The target is a betaproteobacterial ATPase with chaperone activity, or possibly one domain of it. Its binding site is mostly helical, a hydrophobic strip bordered by charged side chains.

Target sequence: MSESQSMPVPGSFLALYEHARHGPRVPMREIIERHEFCEDLAGMMREPARALLHEMGITESDVLERCHRGLLDPGSGLSRAEADWVVRRLAELLA

The starting binder lays two helices against this site: EREREREREEIERRFRKFLRIFEKVERSFERRLEARGEEAEEEAEEEEDEEEDREERERDARRIFKLHEITFRMVFEFMEDTLLEALEEERR

The two are predicted to dock like this:
Amino acid sequence: MSESQSMPVPGSFLALYEHARHGPRVPMREIIERHEFCEDLAGMMREPARALLHEMGITESDVLERCHRGLLDPGSGLSRAEADWVVRRLAELLA
Amino acid sequence: EREREREREEIERRFRKFLRIFEKVERSFERRLEARGEEAEEEAEEEEDEEEDREERERDARRIFKLHEITFRMVFEFMEDTLLEALEEERR
Repeated sequence: MSESQSMPVPGSFLALYEHARHGPRVPMREIIERHEFCEDLAGMMREPARALLHEMGITESDVLERCHRGLLDPGSGLSRAEADWVVRRLAELLA
Repeated sequence: EREREREREEIERRFRKFLRIFEKVERSFERRLEARGEEAEEEAEEEEDEEEDREERERDARRIFKLHEITFRMVFEFMEDTLLEALEEERR
């Protein structure tokens, strides 16, 4: 039994792979694994982001912009599309 | 003069708030590792089976460490930016 099968990949994440028709097709198992990583990342960032909003007086838009910049750091191992997705997901989790 | 002292105290207060945020990140990381250790012990009670399962557990651990690395770095960069902005306001 695999826990990864219990989390459907949202259409917003699947859309990231619709534009990769020039290269080899990405297997669905990889898409599922990347989605789990991005979802977990957004979830893990939620508590620090809330603390920044409430304790430091930083606006939500500023928190999201700074998170986006950090996710684009090459050491993150995220594509730009994945970083964009994580920020949008984090915004949903903060609302 | 005395305004400079108040601004220094503000910077220190912000730094202490960041330390508390880092503590939350660390506790979240520890909790995830403890949960993973519990799952591994449950699997070990079953006979040690395939190389594939061992590789999956290793990938899981690397994933958790990577999530922590990214989160920690972002909070650190928030701290740097915030403290640099406070220093810029102090000078002007």

All structures and binding effects here are computed, not measured. Each design is made from, and compared with, the best so far, called the incumbent. Mutations are always in the binder and are carried forward only when a design takes over that role.

If isoleucine is put in place of Thr71, binding is predicted to be comparable. In the second helix, threonine only grazes the target's Leu41, Met44 and Met45, whereas isoleucine packs against them. The hydrophobic match looks closer, but the starting design remains the incumbent.

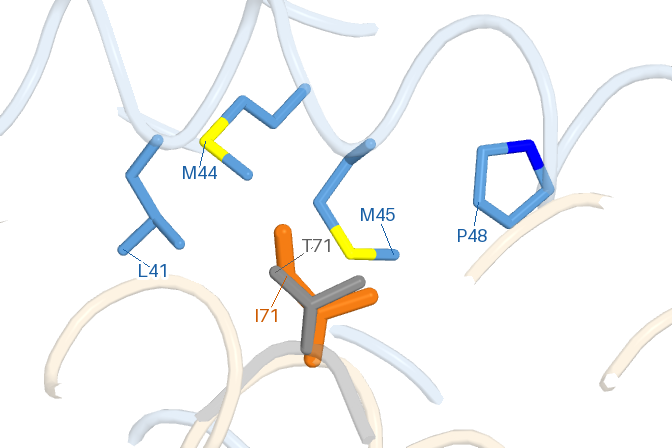
Isoleucine (orange) in place of Thr71 (gray), with the target's Leu41, Met44, Met45 and Pro48 (blue). Throughout, dashed lines are the polar contacts of just the one model drawn; the discussion ignores those that don't recur across predictions.

Methionine in place of Phe18, with glutamate in place of Asp81, makes predicted binding far weaker. The first helix's Phe18 rests on the target's Leu52 and Met56, while Asp81 lies near its Arg66. The variant has no reliable pose, so the cause cannot be traced.

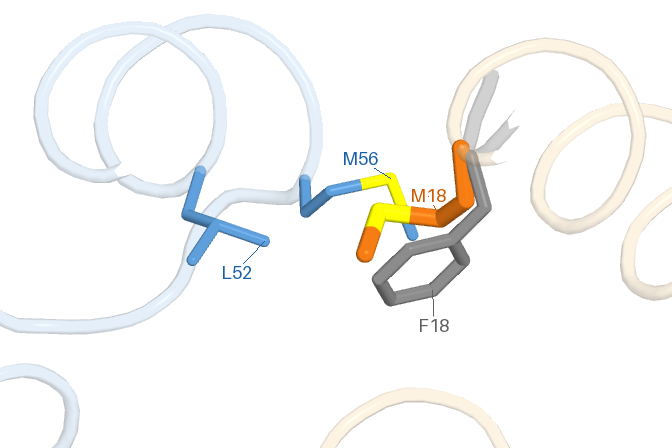
Methionine in place of Phe18, overlaid on the earlier pose, with target Leu52 and Met56.

The design with threonine in place of Phe78 looks like a better binder in the prediction and becomes the incumbent. The ring lies against the target's Leu52, Val63, Arg66 and Cys67; threonine keeps only Leu52 and Arg66. Meanwhile, the binder's Thr71 reaches target Met45, and its Asp81 forms a salt bridge with target Arg66. Removing bulk may let the second helix seat more comfortably.

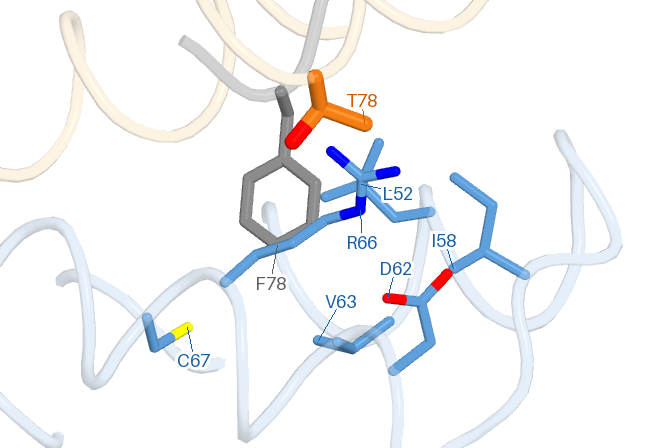
Threonine in place of Phe78, with target Leu52, Val63, Arg66 and Cys67.

For the design with serine in place of Arg63, predicted affinity falls. Both side chains touch the target's Phe37, so the contacts do not explain the loss. Positive charge may be useful at this acidic end of the site.

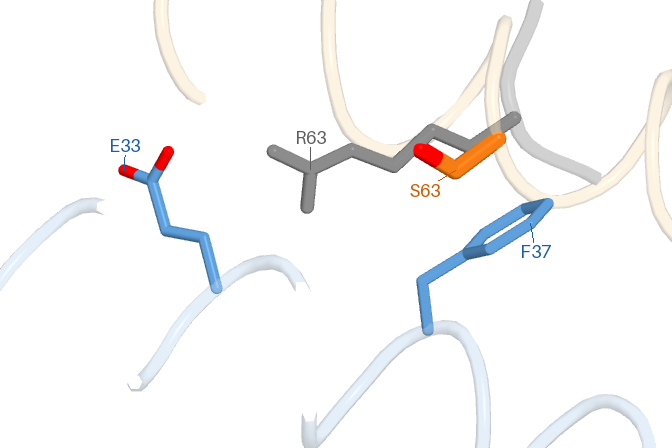
Serine in place of Arg63, with target Glu33 and Phe37.

The expected effect of leucine in place of Glu56 and isoleucine in place of both Thr71 and Thr78 is stronger binding, and this design becomes the incumbent. Binder position 56 has no lasting target contact before or after. Ile71 extends the packing from target Met45 to Leu41 and Met44, and Ile78 regains target Cys67 without a bulky ring. Both suit a hydrophobic floor, but credit cannot be divided, and Ile71 alone made no clear difference earlier.

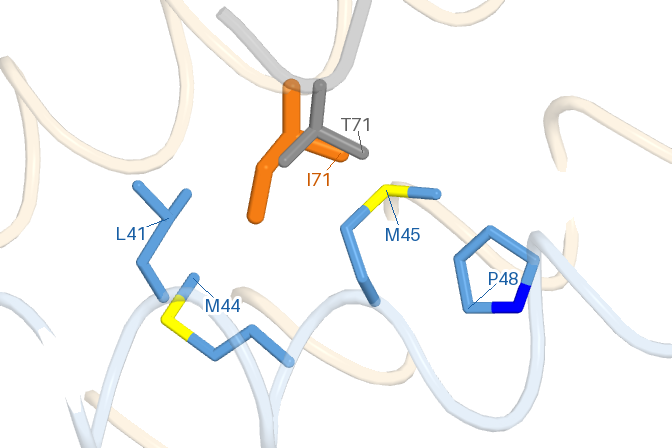
Isoleucine in place of Thr71, with target Leu41, Met44, Met45 and Pro48.

If isoleucine is put in place of Lys17 and arginine in place of Lys66, binding is predicted to be poorer. Ile17 still touches the target's Glu55 but cannot make lysine's hydrogen bond to its backbone. The new arginine keeps target Phe37 and Gly75 and adds a backbone hydrogen bond at Ser76. That gain may be outweighed along the first helix, where Ser28 also loses its hydrogen bond to target Met44.

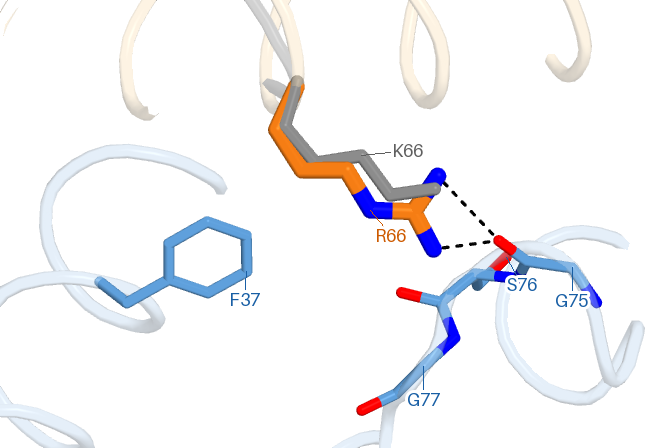
Arginine in place of Lys66, with target Phe37, Gly75 and Ser76.

Aspartate in place of Lys17, isoleucine in place of Met74 and leucine in place of Thr82 together make predicted binding weaker. Asp17 loses the target's Glu55, plausibly because it is short and carries the same charge. Ile74 gives up target Cys67, while Leu82 reaches beyond target Met56 to Ile58 and Arg66. No mutation can be singled out.

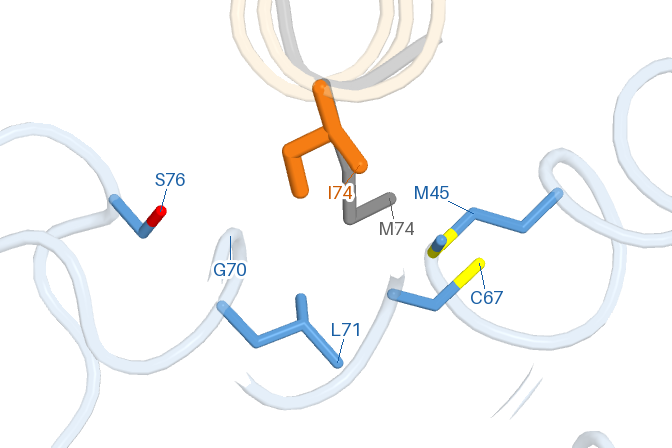
Isoleucine in place of Met74, with target Met45, Cys67, Gly70 and Leu71.

The design with phenylalanine in place of Val75 looks like a worse binder in the prediction. Valine sits on the target's Met45 and Leu52, and the ring adds Pro48, Ala49 and Cys67. However, the binder's Lys17 and Arg20 lose their polar links to target Glu55, and its Ile21 leaves Leu52. The extra bulk seems to prop the first helix away.

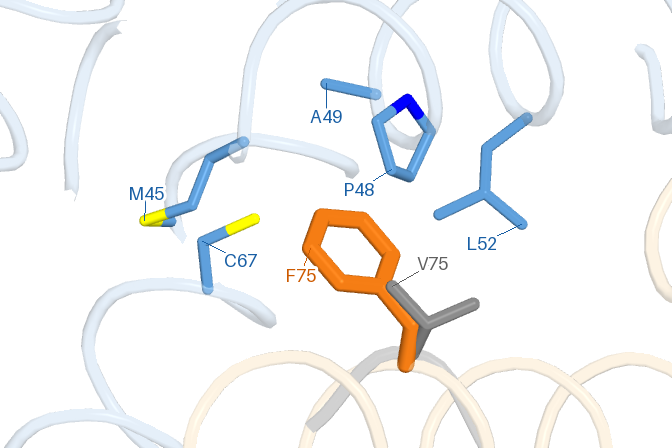
Phenylalanine in place of Val75, with target Met45, Pro48, Ala49, Leu52 and Cys67.

For the design with alanine in place of Val25, lysine in place of Arg31 and tryptophan in place of Ile78, predicted affinity falls. Alanine loses valine's contact with the target's Pro48, and lysine loses arginine's glancing one with Glu47. Tryptophan reaches Pro48, but the binder's Val75 leaves target Met45. Crowding may contribute, although the mutations are not separated.

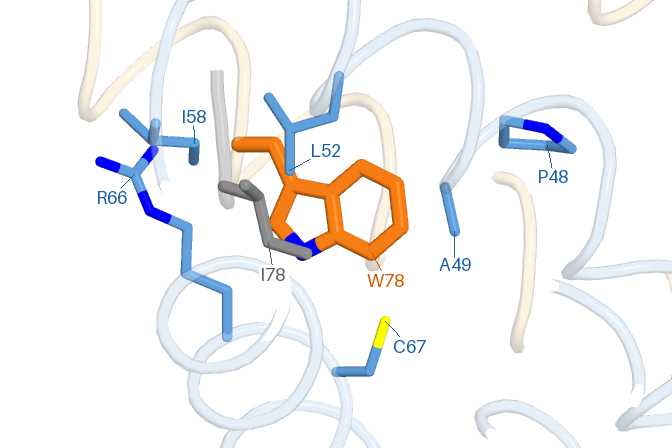
Tryptophan in place of Ile78, with target Pro48, Leu52, Arg66 and Cys67.

The expected effect of leucine in place of Ile21 and valine in place of Ile78 is much weaker binding. Leu21 trades the target's Glu55 and Met56 for Pro48, Val78 trades its Cys67 for Ile58, and the whole binder shifts. Both mutations preserve hydrophobicity, which suggests that shape matters at one or both positions.

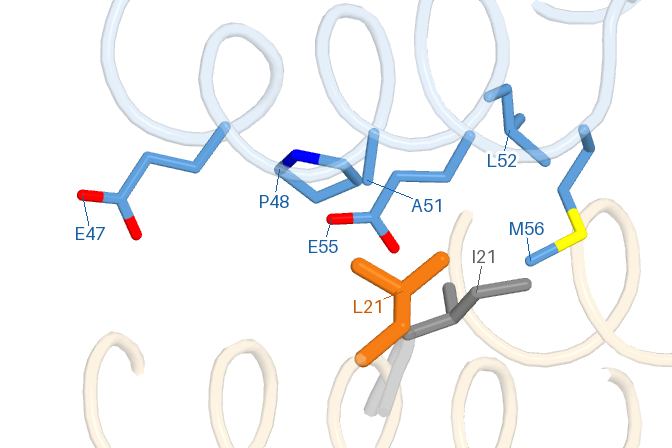
Leucine in place of Ile21, with target Pro48, Ala51, Leu52, Glu55 and Met56.

If arginine is put in place of Lys24, binding is predicted to be poorer. Lysine lies against the target's Glu47 and Pro48, whereas arginine finds no stable partner. The binder's Ser28 and Arg32 also lose their packing on target Met44. Since the charge is unchanged, lysine's slimmer tip may simply fit better.

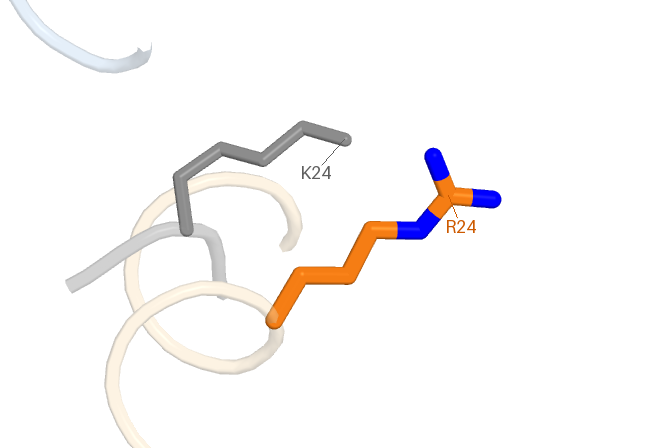
Arginine in place of Lys24, with the earlier binder overlaid on the new pose and no target residue near enough to draw.

Methionine in place of Ile21, with phenylalanine in place of Ile78, makes predicted binding far weaker. Ile21 spans the target's Ala51, Leu52, Glu55 and Met56, but methionine keeps only Ala51. Phe78 has the same partners as isoleucine. Lost first-helix packing and the return of a ring could both contribute.

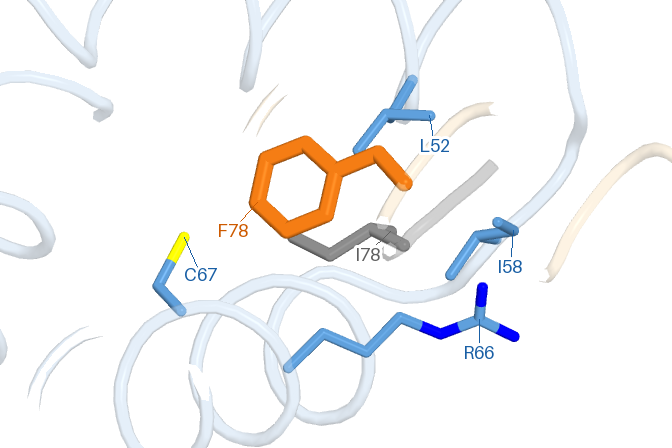
Phenylalanine in place of Ile78, with target Leu52, Ile58, Arg66 and Cys67.

The design with asparagine in place of Arg20 and tyrosine in place of Arg32 looks neither better nor worse in the prediction. Salt bridges to the target's Glu55 and Asp40, respectively, become hydrogen bonds, and tyrosine preserves the packing on target Met44. Neutral donors appear adequate at these edges, but the incumbent stays.

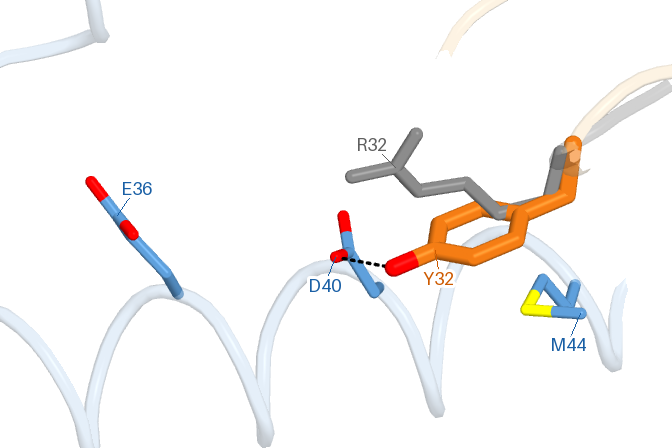
Tyrosine in place of Arg32, with target Glu36, Asp40 and Met44.

For the design with methionine in place of His68, leucine in place of Arg73 and isoleucine in place of Thr82, predicted affinity falls sharply. Met68 loses a faint contact with the target's Met44, and Leu73 loses a hydrogen bond to its Ser76. Ile82 adds packing on target Ile58 and Arg66, while first-helix contacts slip. These changes do not clearly account for so large a drop.

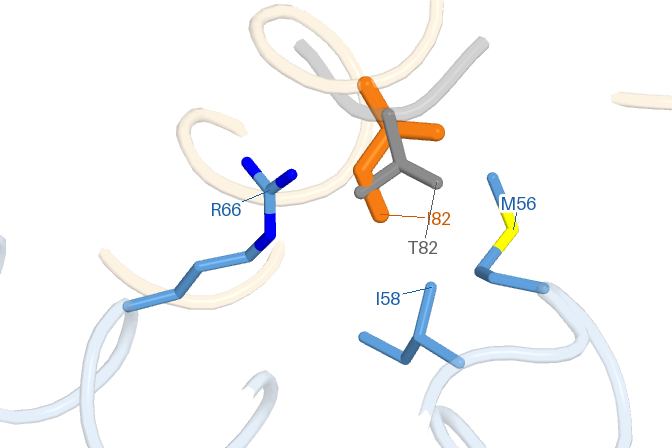
Isoleucine in place of Thr82, with target Met56, Ile58 and Arg66.

The expected effect of leucine in place of Phe29, valine in place of Ile70 and arginine in place of Glu85 is much weaker binding. In the incumbent, Phe29 brushes the target's Met44, Ile70 covers its Phe37 and Ser76, and Glu85 pairs with its Arg66. No dependable pose emerges, though turning that salt bridge into a meeting of like charges is a plausible cost.

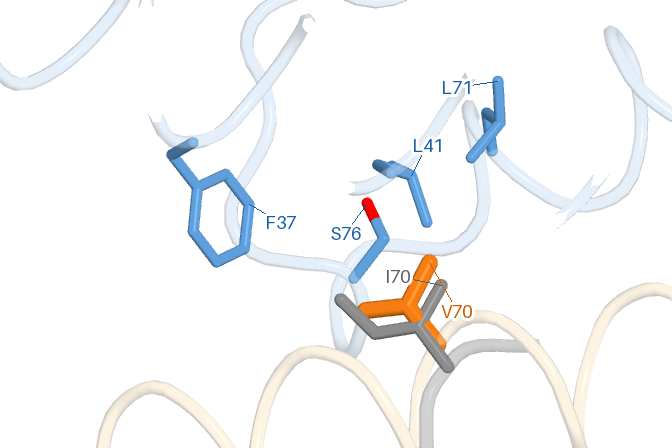
Valine in place of Ile70, with target Phe37, Leu41, Leu71 and Ser76.

If methionine is put in place of Ile21 and aspartate in place of Ile71, binding is predicted to be far poorer. Again the pose is uncertain. Aspartate would bury a charge among the target's Leu41, Met44 and Met45, which is usually costly, but Met21 has already appeared in a much weaker design.

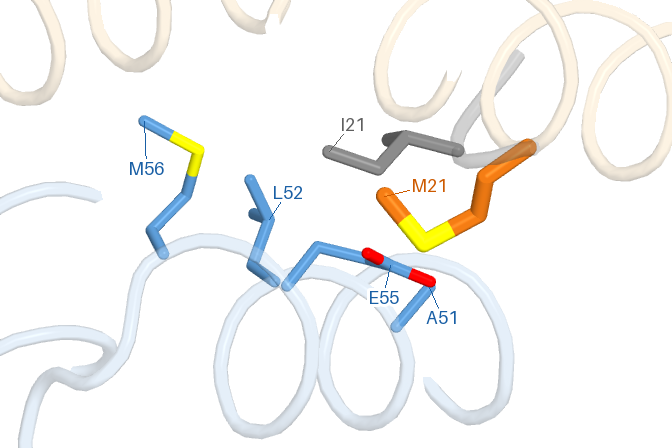
Methionine in place of Ile21, overlaid on the earlier pose, with target Ala51, Leu52, Glu55 and Met56.

Glutamate in place of Arg31, with isoleucine in place of Leu67, makes predicted binding stronger, and this design becomes the incumbent. Glu31 gives up a marginal contact with the target's Glu47, and Ile67 keeps leucine's partners, target Phe37, Asp40, Leu41 and Met44. The gains lie nearby: the binder's Phe29 and Ile64 settle on Met44, and its Arg36 pairs with Asp40. Either mutation could underlie this apparently closer fit.

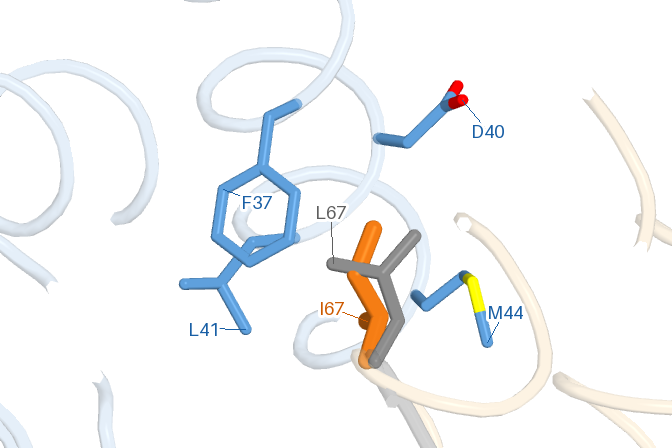
Isoleucine in place of Leu67, with target Phe37, Asp40, Leu41 and Met44.

The design with valine in place of Met74 looks about equal to the incumbent in the prediction and is not retained. Valine keeps the target's Met45, Cys67 and Gly70 but falls short of Leu71, while the binder's Arg73 gains a hydrogen bond to the Gly70 backbone. Methionine's full reach seems dispensable.

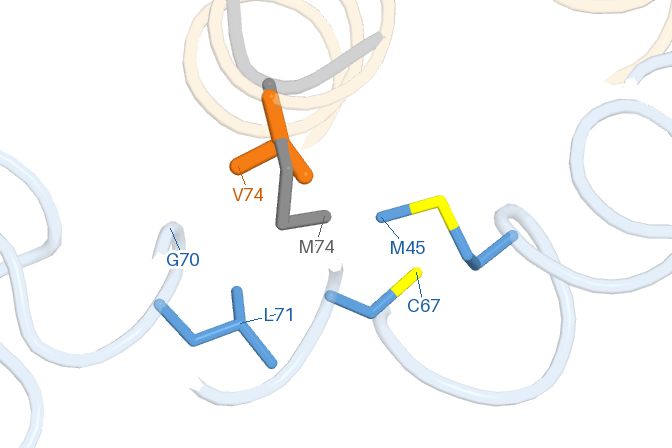
Valine in place of Met74, with target Met45, Cys67, Gly70 and Leu71.

For the design with methionine in place of Arg73, predicted affinity stays level, and the incumbent stands. Arginine now only skims the target's Gly75, and methionine makes no lasting contact, so there is apparently little to lose.

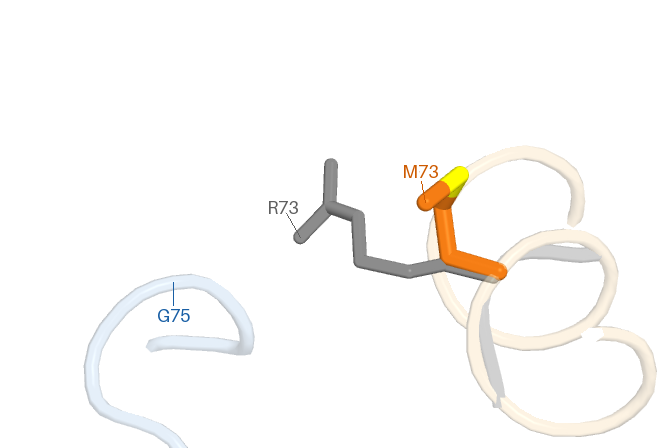
Methionine in place of Arg73, with target Gly75.

The best design overall therefore carries Glu31, Leu56, Ile67, Ile71 and Ile78. Its modelled interface is confident, and it is predicted to bind far better than the starting design.

Final sequence: EREREREREEIERRFRKFLRIFEKVERSFEERLEARGEEAEEEAEEEEDEEEDRELRERDARRIFKIHEIIFRMVFEIMEDTLLEALEEERR

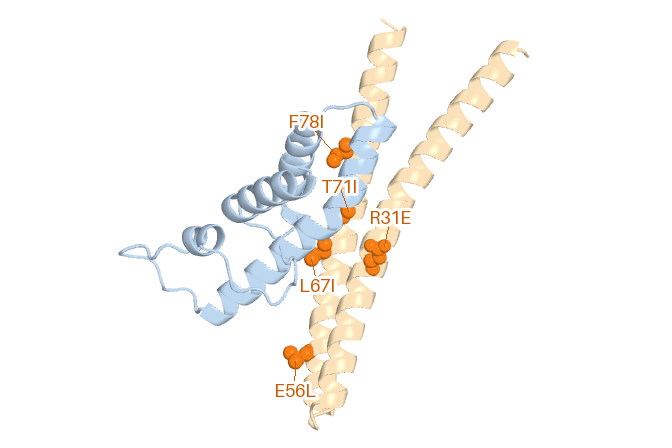
The final complex, with the target pale blue, the binder pale orange and side chains that differ from the start as orange spheres.

Against this target, the predictions favor a core of medium-sized aliphatic side chains. The binder's Ile67, Ile70 and Ile71 cover the patch formed by target Phe37, Leu41, Met44 and Met45. Its Met74, Val75 and Ile78 continue toward target Leu52 and Cys67, with valine tolerated at position 74. On the first helix, Ile21 bridges target Ala51, Leu52 and Met56; every design replacing it fares much worse, though always with another mutation present.

At the rim, they favor lysine at binder position 24, arginine at 63, and hydrogen-bond donors at 17, 20 and 32 facing target Glu55 and Asp40. Glu85 complements target Arg66. They disfavor aromatic bulk at binder positions 75 and 78 and, less certainly, a buried charge at 71 or like charges facing each other at the rim. Added contacts at one position are a poor guide unless both helices stay seated.